The starting design was a 63-residue minibinder, two helices joined by a loop, set against a Cyanophyceae S1 RNA-binding domain-containing protein.

Target sequence: MNSNLSSLSPGDIVIGKVVSLEPGGALIDIGAPTAIFLPIWEMSINEIDSPEEVLQLNETREFLVVVNDYDIEGNLMVSLSLRQLEKKLAWERVCQMQAENVTVYARVIEAKRYSVLVEIEGLYGTIYNYYLCSRELNGQLIGEELFIKILKVDEHLNRLLLSYSGALALDEQIKH

Starting binder: SISEVIREAIKSLEAFRDALDTIAFDAEIEDDSAMDAIENLVKIANAMQEYLLEQLEKEEENE

Predicted starting complex, target first:
């Protein structure tokens, strides 16, 4: 249970218990006077059909505070999200991957005029055409996984820039 | 040392490429001439880095 509910702010992580599951969402007990409704669209980065795909009744886990406000009667009004927590953690993982200079697979989602859009760790990243191999036609890459290197990560600017690993010379010197 | 000079030049090329990528993304460049120029500069930087990495390998083998 959380020990200081009066000091919650957007971006805080709280521990909550799933006290009910229903088709549209879940009720979460964080120690507030009333349980907090978590809508199904806030449960996962991925689309899901039912809350049971990600939560179990009586499960205890972490939730991200999205809104913390008070109604006209002075009652605490809190909104929670698992989806936004997943995103926050995904950015941390990608940042660590860049720092460790690892090469990973990312799936091509869309071909744009000057770049391709890829998905990695549930996030979207950009590979400019000048970082693709000469063999590649952007439209032919859709659905394929590319072995990529992470060039720049900045969550605040929503900037995730990547390169196909074969586009940069001598990976072995740089990686080691 | 020669190896240290080469490593510093490579770091400068990496910073140059990073600046070009950042400009393309943050300015949301949609102009063909501007993107062509960025691509050419990135390719030149990549070619020079490839050359310098080969020279670095030779220097460290002789040491």

On binder helix 1, D21, A24 and F25 met the target's Y128, Y130, Y131 and L161, flanked by salt bridges from D18 to target K152 and from D26 to target R159. The loop and the start of helix 2 held target R113 and Y114, and helix 2 ran on past target Y130 to A169 and L170. All structures and outcomes here are a model's predictions, plausible but not checked by experiment.

## Step 1: D26->E, L53->V

Binder D26 paired with target R159, and L53 rested on target A169 and L170. The variant was predicted to bind worse. E26 only grazed target L157, V53 moved to target I174, and binder T22 gained a hydrogen bond to R159. These contacts probably did not make up for those lost.

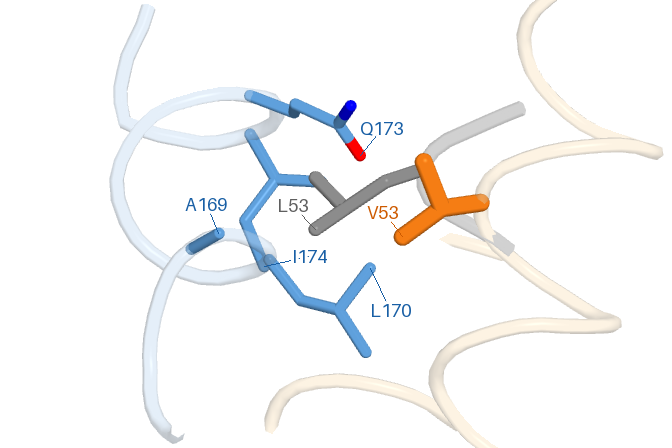
L53->V near target A169, L170 and I174, with the old side chain gray, the new one orange and target residues blue. Here and below, any dashes link polar atoms that lie close in one sampled model; the description keeps to bonds found in a majority of the models.

## Step 2: D18->V, E39->D

Binder D18 formed the salt bridge to target K152, while E39 lay against target Y130. Changing both gave a poorer predicted binder. V18 reached target L151 and D39 target Y114, but the binder shifted, losing its salt bridge to R159 and hydrogen bonds to Y114, which may explain the decline.

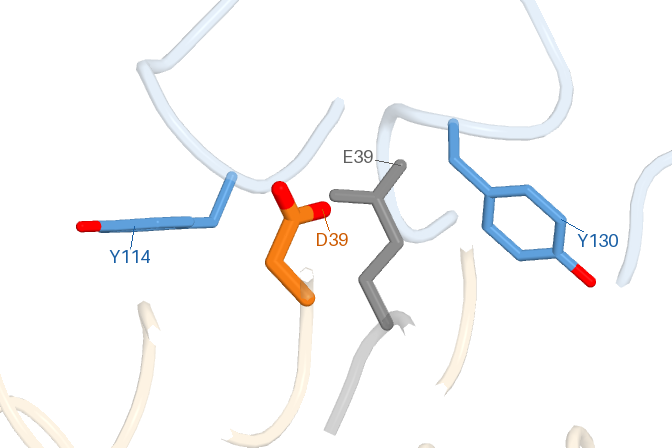
E39->D beside target Y114 and Y130.

## Step 3: E39->Y, L53->Y

Tyrosines replaced binder E39, on target Y130, and L53, on target A169 and L170. Predicted binding was worse. The model could not place this variant reliably, so crowding by the larger rings is only a guess.

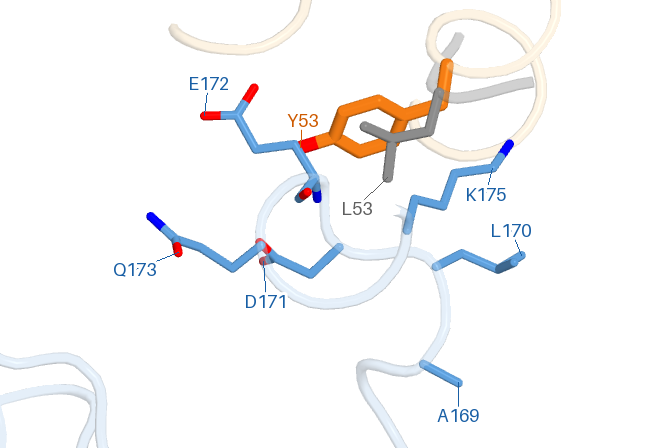
L53->Y among target A169, L170, D171 and Q173.

## Step 4: S12->G, R17->L, D26->E

In the binder, S12 had no steady partner, R17 leaned on target L168, and D26 paired with target R159. This combination was predicted to bind far worse, and its position was uncertain. Glycine may have loosened helix 1, though the other changes could matter as much.

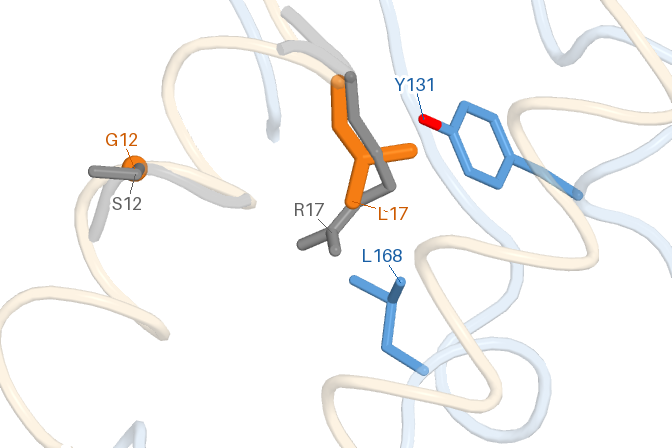
R17->L and S12->G, overlaid on the earlier pose, with target Y131 and L168.

## Step 5: D31->Y, D32->T, L53->E

Binder D31 brushed target Y114, D32 bonded to both target R113 and Y114, and L53 covered target A169 and L170. The result was a far poorer predicted binder, with no dependable placement. Threonine cannot keep a salt bridge, and glutamate probably suited the nonpolar patch badly.

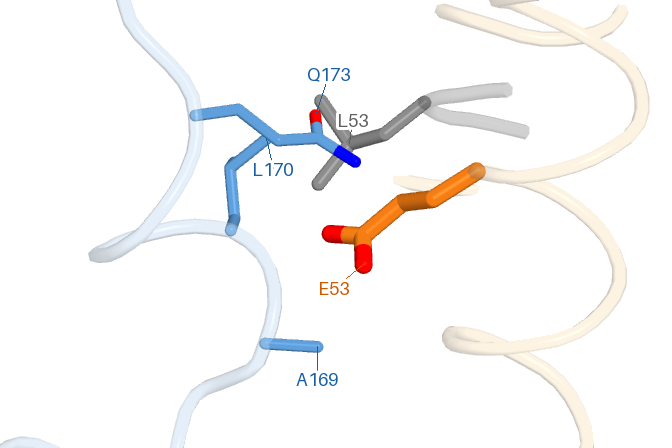
L53->E near target A169, L170 and Q173.

## Step 6: F25->K, E30->M, E39->K

Binder F25 lay on target R159 and L161, the backbone of E30 bonded to target Y114, and E39 touched target Y130. Predicted binding became much worse. No clear arrangement emerged, but trading an aromatic ring for a positive charge beside R159 is a plausible cause.

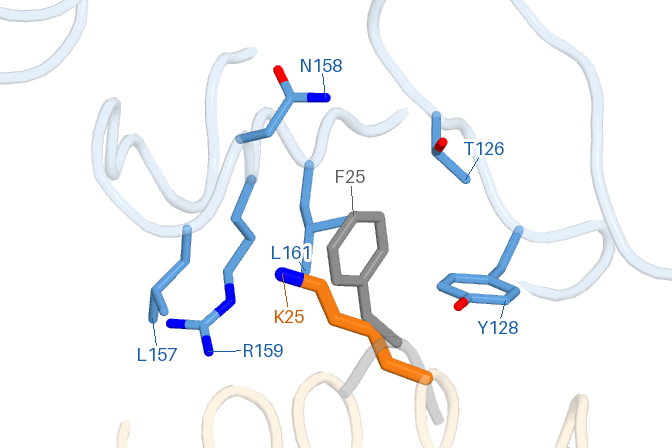
F25->K, overlaid on the earlier pose, with target Y128, R159 and L161.

## Step 7: E14->M, E39->D

Binder E14 made no lasting contact, whereas E39 sat against target Y130. The pair was predicted to bind far worse and could not be placed with confidence. The old contacts do not explain so large a drop.

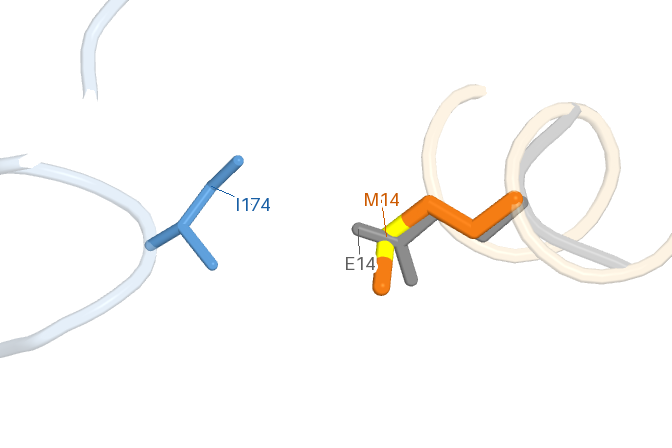
E14->M, overlaid on the earlier pose, with target I174.

## Step 8: R17->H, E39->L, E57->L

Binder R17 touched target L168, E39 touched target Y130, and E57 had no regular partner. This made a much poorer predicted binder, with an unresolved position. Losing charged, partly exposed side chains may have hurt, but no single change can be blamed.

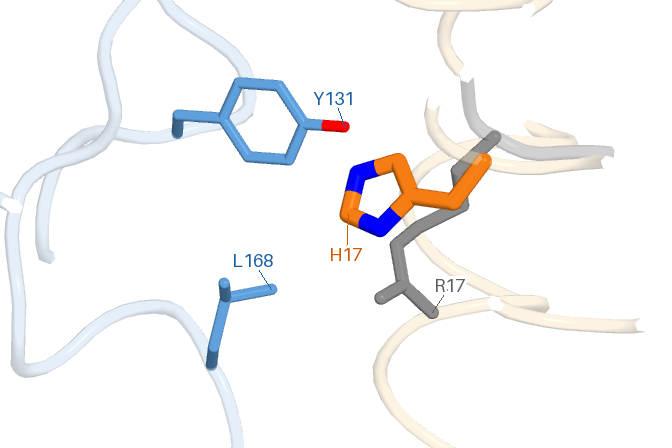
R17->H, overlaid on the earlier pose, with target Y131 and L168.

## Step 9: D21->L, E39->D, N46->F

Binder D21 hydrogen-bonded to target Y130 and Y131, E39 lay on Y130, and N46 skimmed target Y131, A167 and L168. The variant was predicted to bind far worse. There was no trustworthy pose, though reshaping so many neighbours of the tyrosines at once may have spoiled the fit.

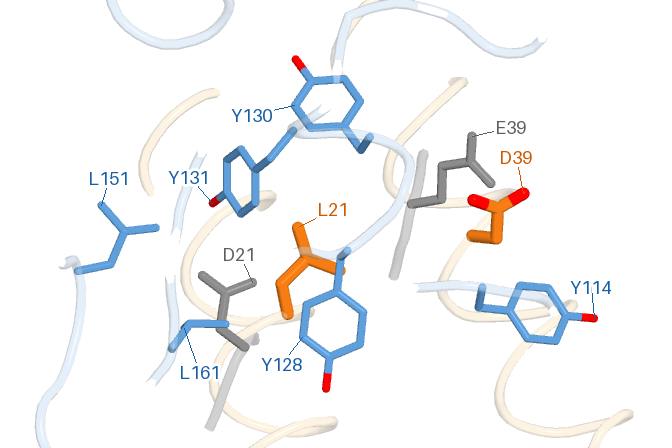
D21->L and E39->D with target Y114, Y128, Y130 and Y131.

## Step 10: E14->Q, D21->L, V42->T

Binder D21 and V42 both contacted target Y130 and Y131, while E14 had no steady contact. Predicted binding was about the same, so the starting design remained the best design so far.

In a shifted pose, L21 nestled against target Y128, Y130 and Y131, and binder Q14 and R17 bonded to target D171. T42 disengaged, and the salt bridges to target K152 and R159 broke. Gains and losses apparently cancelled.

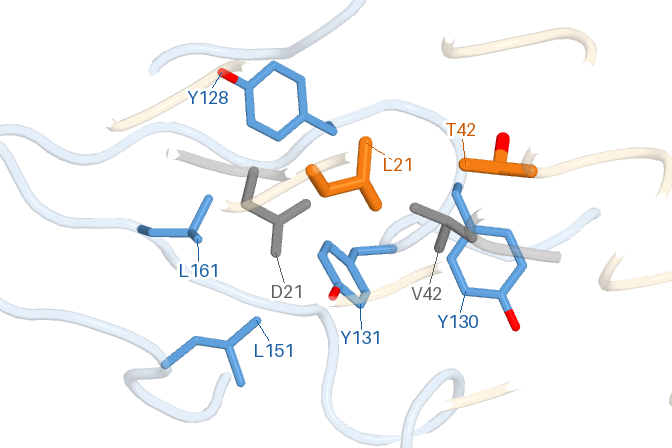
D21->L and V42->T with target Y128, Y130 and Y131.

## Step 11: T22->V, A27->L

Binder T22 only grazed target K152 and R159, and A27 had no stable contact. This was a better predicted binder, and both changes were carried forward. V22 settled against R159, L27 found no partner, and binder L53 let go of target L170. Valine may have suited the nonpolar stem of the arginine, although its effect was not isolated.

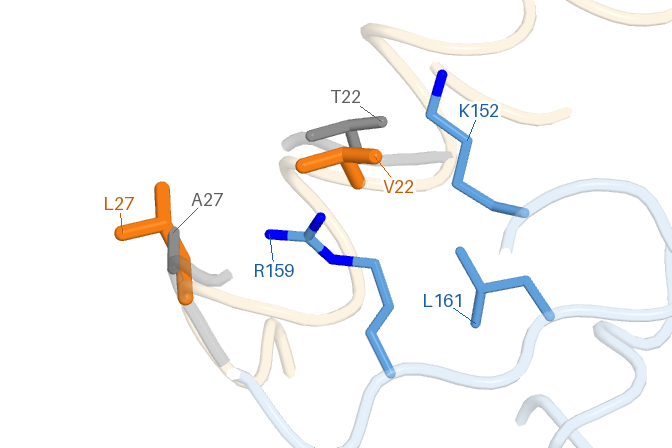
T22->V and A27->L with target K152, R159 and L161.

## Step 12: F25->Y, E30->N, D31->Y

Binder F25 sat among target Y128, R159 and L161. In the loop, E30 made a backbone hydrogen bond to target Y114, which D31 brushed. Against the new best design so far, predicted binding was far worse, with no reliable placement. The added hydroxyl at position 25 may have fitted poorly, or the loop may have changed shape.

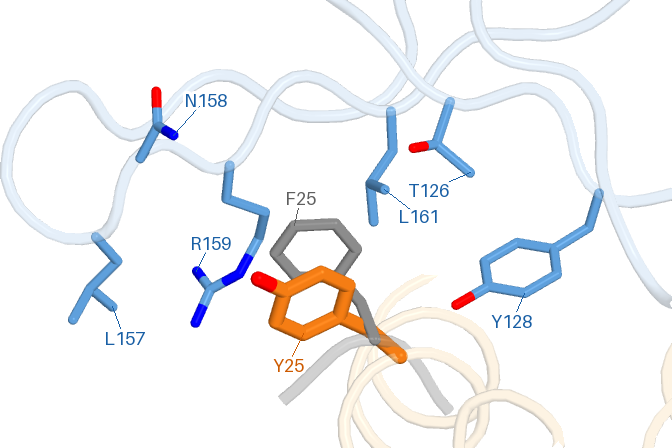
F25->Y, overlaid on the earlier pose, with target Y128, R159 and L161.

## Step 13: K11->R, D21->A, E57->K

Of these binder residues only D21 engaged the target, hydrogen-bonding to its Y130 and Y131. The variant was predicted to bind better, and all three changes were kept.

The binder shifted, tucking A21 against target Y128, Y131 and L161. The backbones of binder R17 and A21 bonded to target Y130, and D18 now met target Y131 and L151. Binder V22 and D26 left target R159 for L161 and K152, respectively. A small, uncharged residue probably let helix 1 sit closer, though R11 and K57, which made no steady contacts, could have helped indirectly.

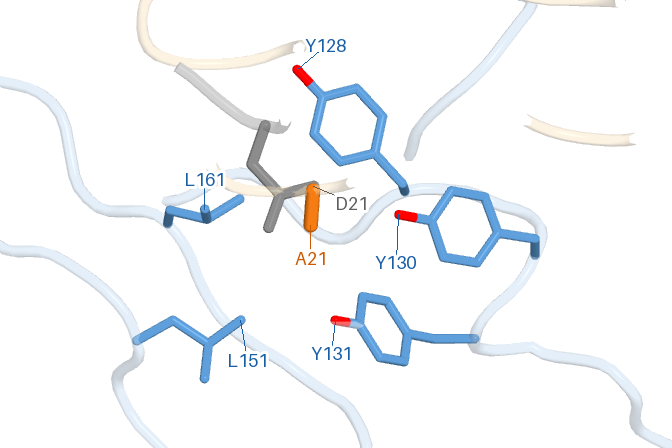
D21->A among target Y128, Y130, Y131 and L161.

## Step 14: L20->K, E39->G

Binder L20 lightly touched target Y130, and E39 by now rested on target Y114. The outcome was a far poorer predicted binder whose position could not be settled. Glycine may have weakened helix 2, and lysine may have disturbed nonpolar packing around position 20.

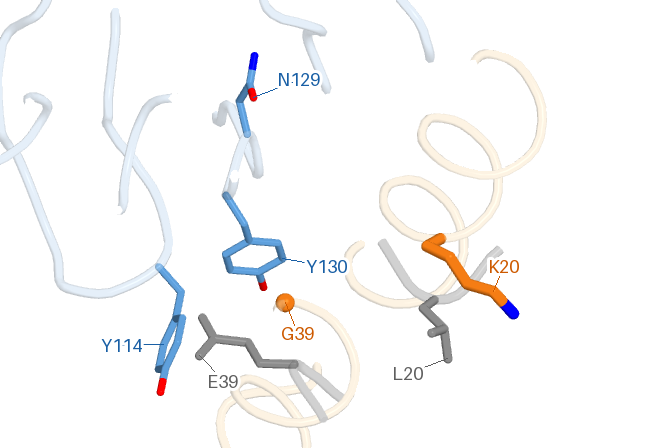
E39->G and L20->K with target Y114, N129 and Y130.

## Step 15: D18->F, V22->E

Binder D18 hydrogen-bonded to target Y131 and touched L151, while V22 lay on target L161. The changes made predicted binding much worse. F18 still reached L151 but could not supply the hydrogen bond, and E22 only skimmed target K152 and L161. Binder A21 came off target Y128 and L161, so new contacts at target L170 apparently could not offset a loosened centre.

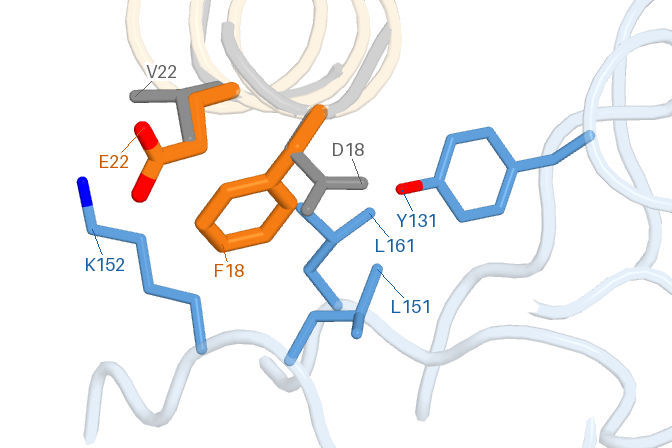
D18->F and V22->E with target Y131, L151, K152 and L161, the old binder overlaid on the new pose.

## Step 16: R17->L, F25->W, E39->N

The backbone of binder R17 bonded to target Y130, and E39 touched target Y114. Binder F25 sat among target K152, D154 and R159 to L161, with backbone hydrogen bonds to Y128 and R159. This variant was predicted to bind far worse.

L17 met target N129 and N39 stayed on Y114. W25 kept most of the packing but not the hydrogen bonds, and the shifted binder also lost bonds to target Y130 and Y131. The larger ring may have pushed helix 1 out of place.

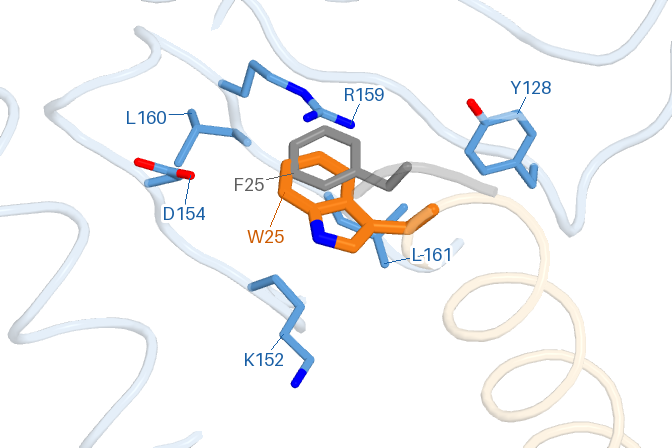
F25->W among target Y128, K152, R159 and L161.

## Step 17: V42->T, K57->E

Binder V42 leaned on target Y130, and K57 had no steady partner. The pair was a poorer predicted binder. Neither new residue held a contact. A polar group at position 42 or the charge reversal at 57 could have been responsible.

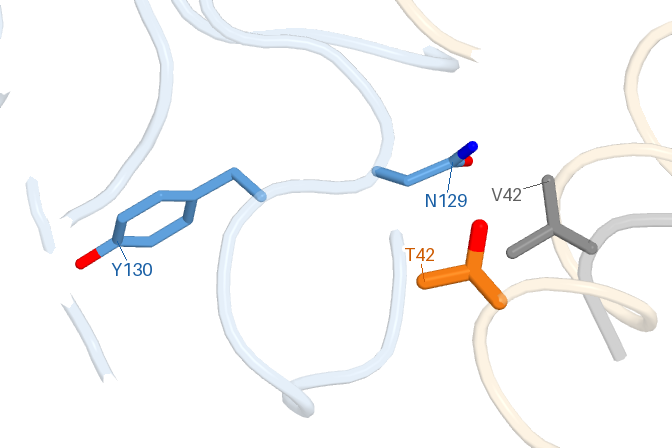
V42->T beside target N129 and Y130.

## Step 18: D26->N, V42->G

Binder D26 formed a salt bridge with target K152, and V42 rested on target Y130. The variant was predicted to bind better, and both changes were kept. N26 and G42 only brushed those partners, but binder R17 gained packing against Y130 and a backbone hydrogen bond to target Y131, while V22 reached K152. Removing bulk at position 42 may have let the tyrosines settle against helix 1, though neither change was tested alone.

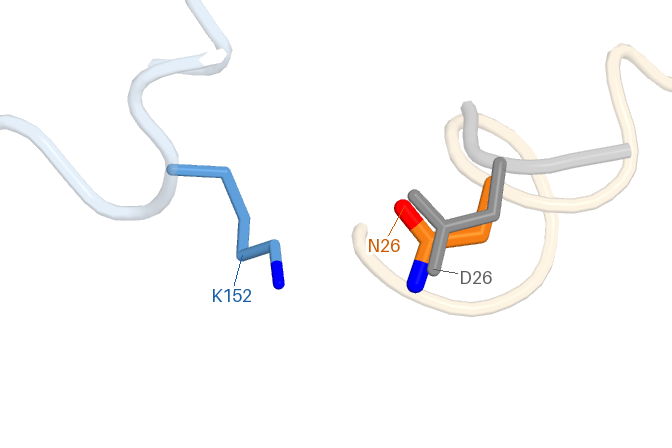
D26->N beside target K152.

## The final design and what the target wants

The best design overall came from step 18 and was a far better predicted binder than the start. It carried K11->R, D21->A, T22->V, D26->N, A27->L, V42->G and E57->K.

Final binder: SISEVIREAIRSLEAFRDALAVIAFNLEIEDDSAMDAIENLGKIANAMQEYLLEQLKKEEENE

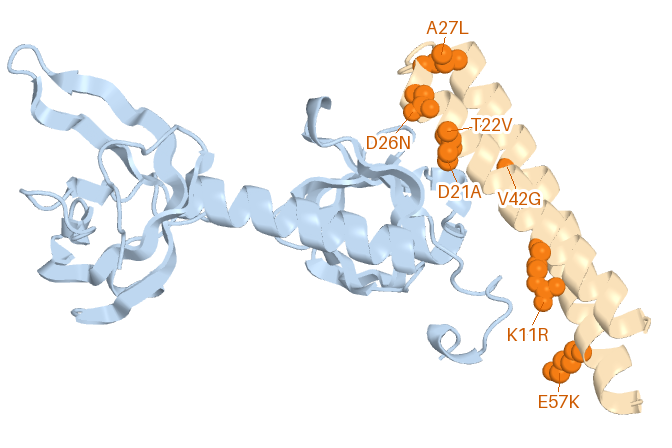
The final complex, with the target pale blue, the binder pale orange and side chains that differ from the start as orange spheres.

The predictions favor a helix fitted closely against target Y128, Y130, Y131 and L161. On the binder, that means a small alanine at 21, a hydrogen-bonding aspartate at 18, a nonpolar valine at 22 and phenylalanine at 25, with the backbone at 17 and 21 bonding to the tyrosines.

On helix 2, they favor an acidic D32 for target R113, a nonpolar M35 and a hydrogen-bonding D36 for target Y114, and polar N46 and Q49 plus nonpolar L53 around target L168. Glycine was accepted at 42, and the starting salt bridges to target K152 and R159 were dispensable.

The predictions argue against hydrophobic replacements for binder D18, a negative charge at 22, and replacing F25, E39 or L53, since every variant that did so was predicted to bind worse. Changes always came in groups, so these preferences are inferences, and the contacts only partly explain the pattern at E39.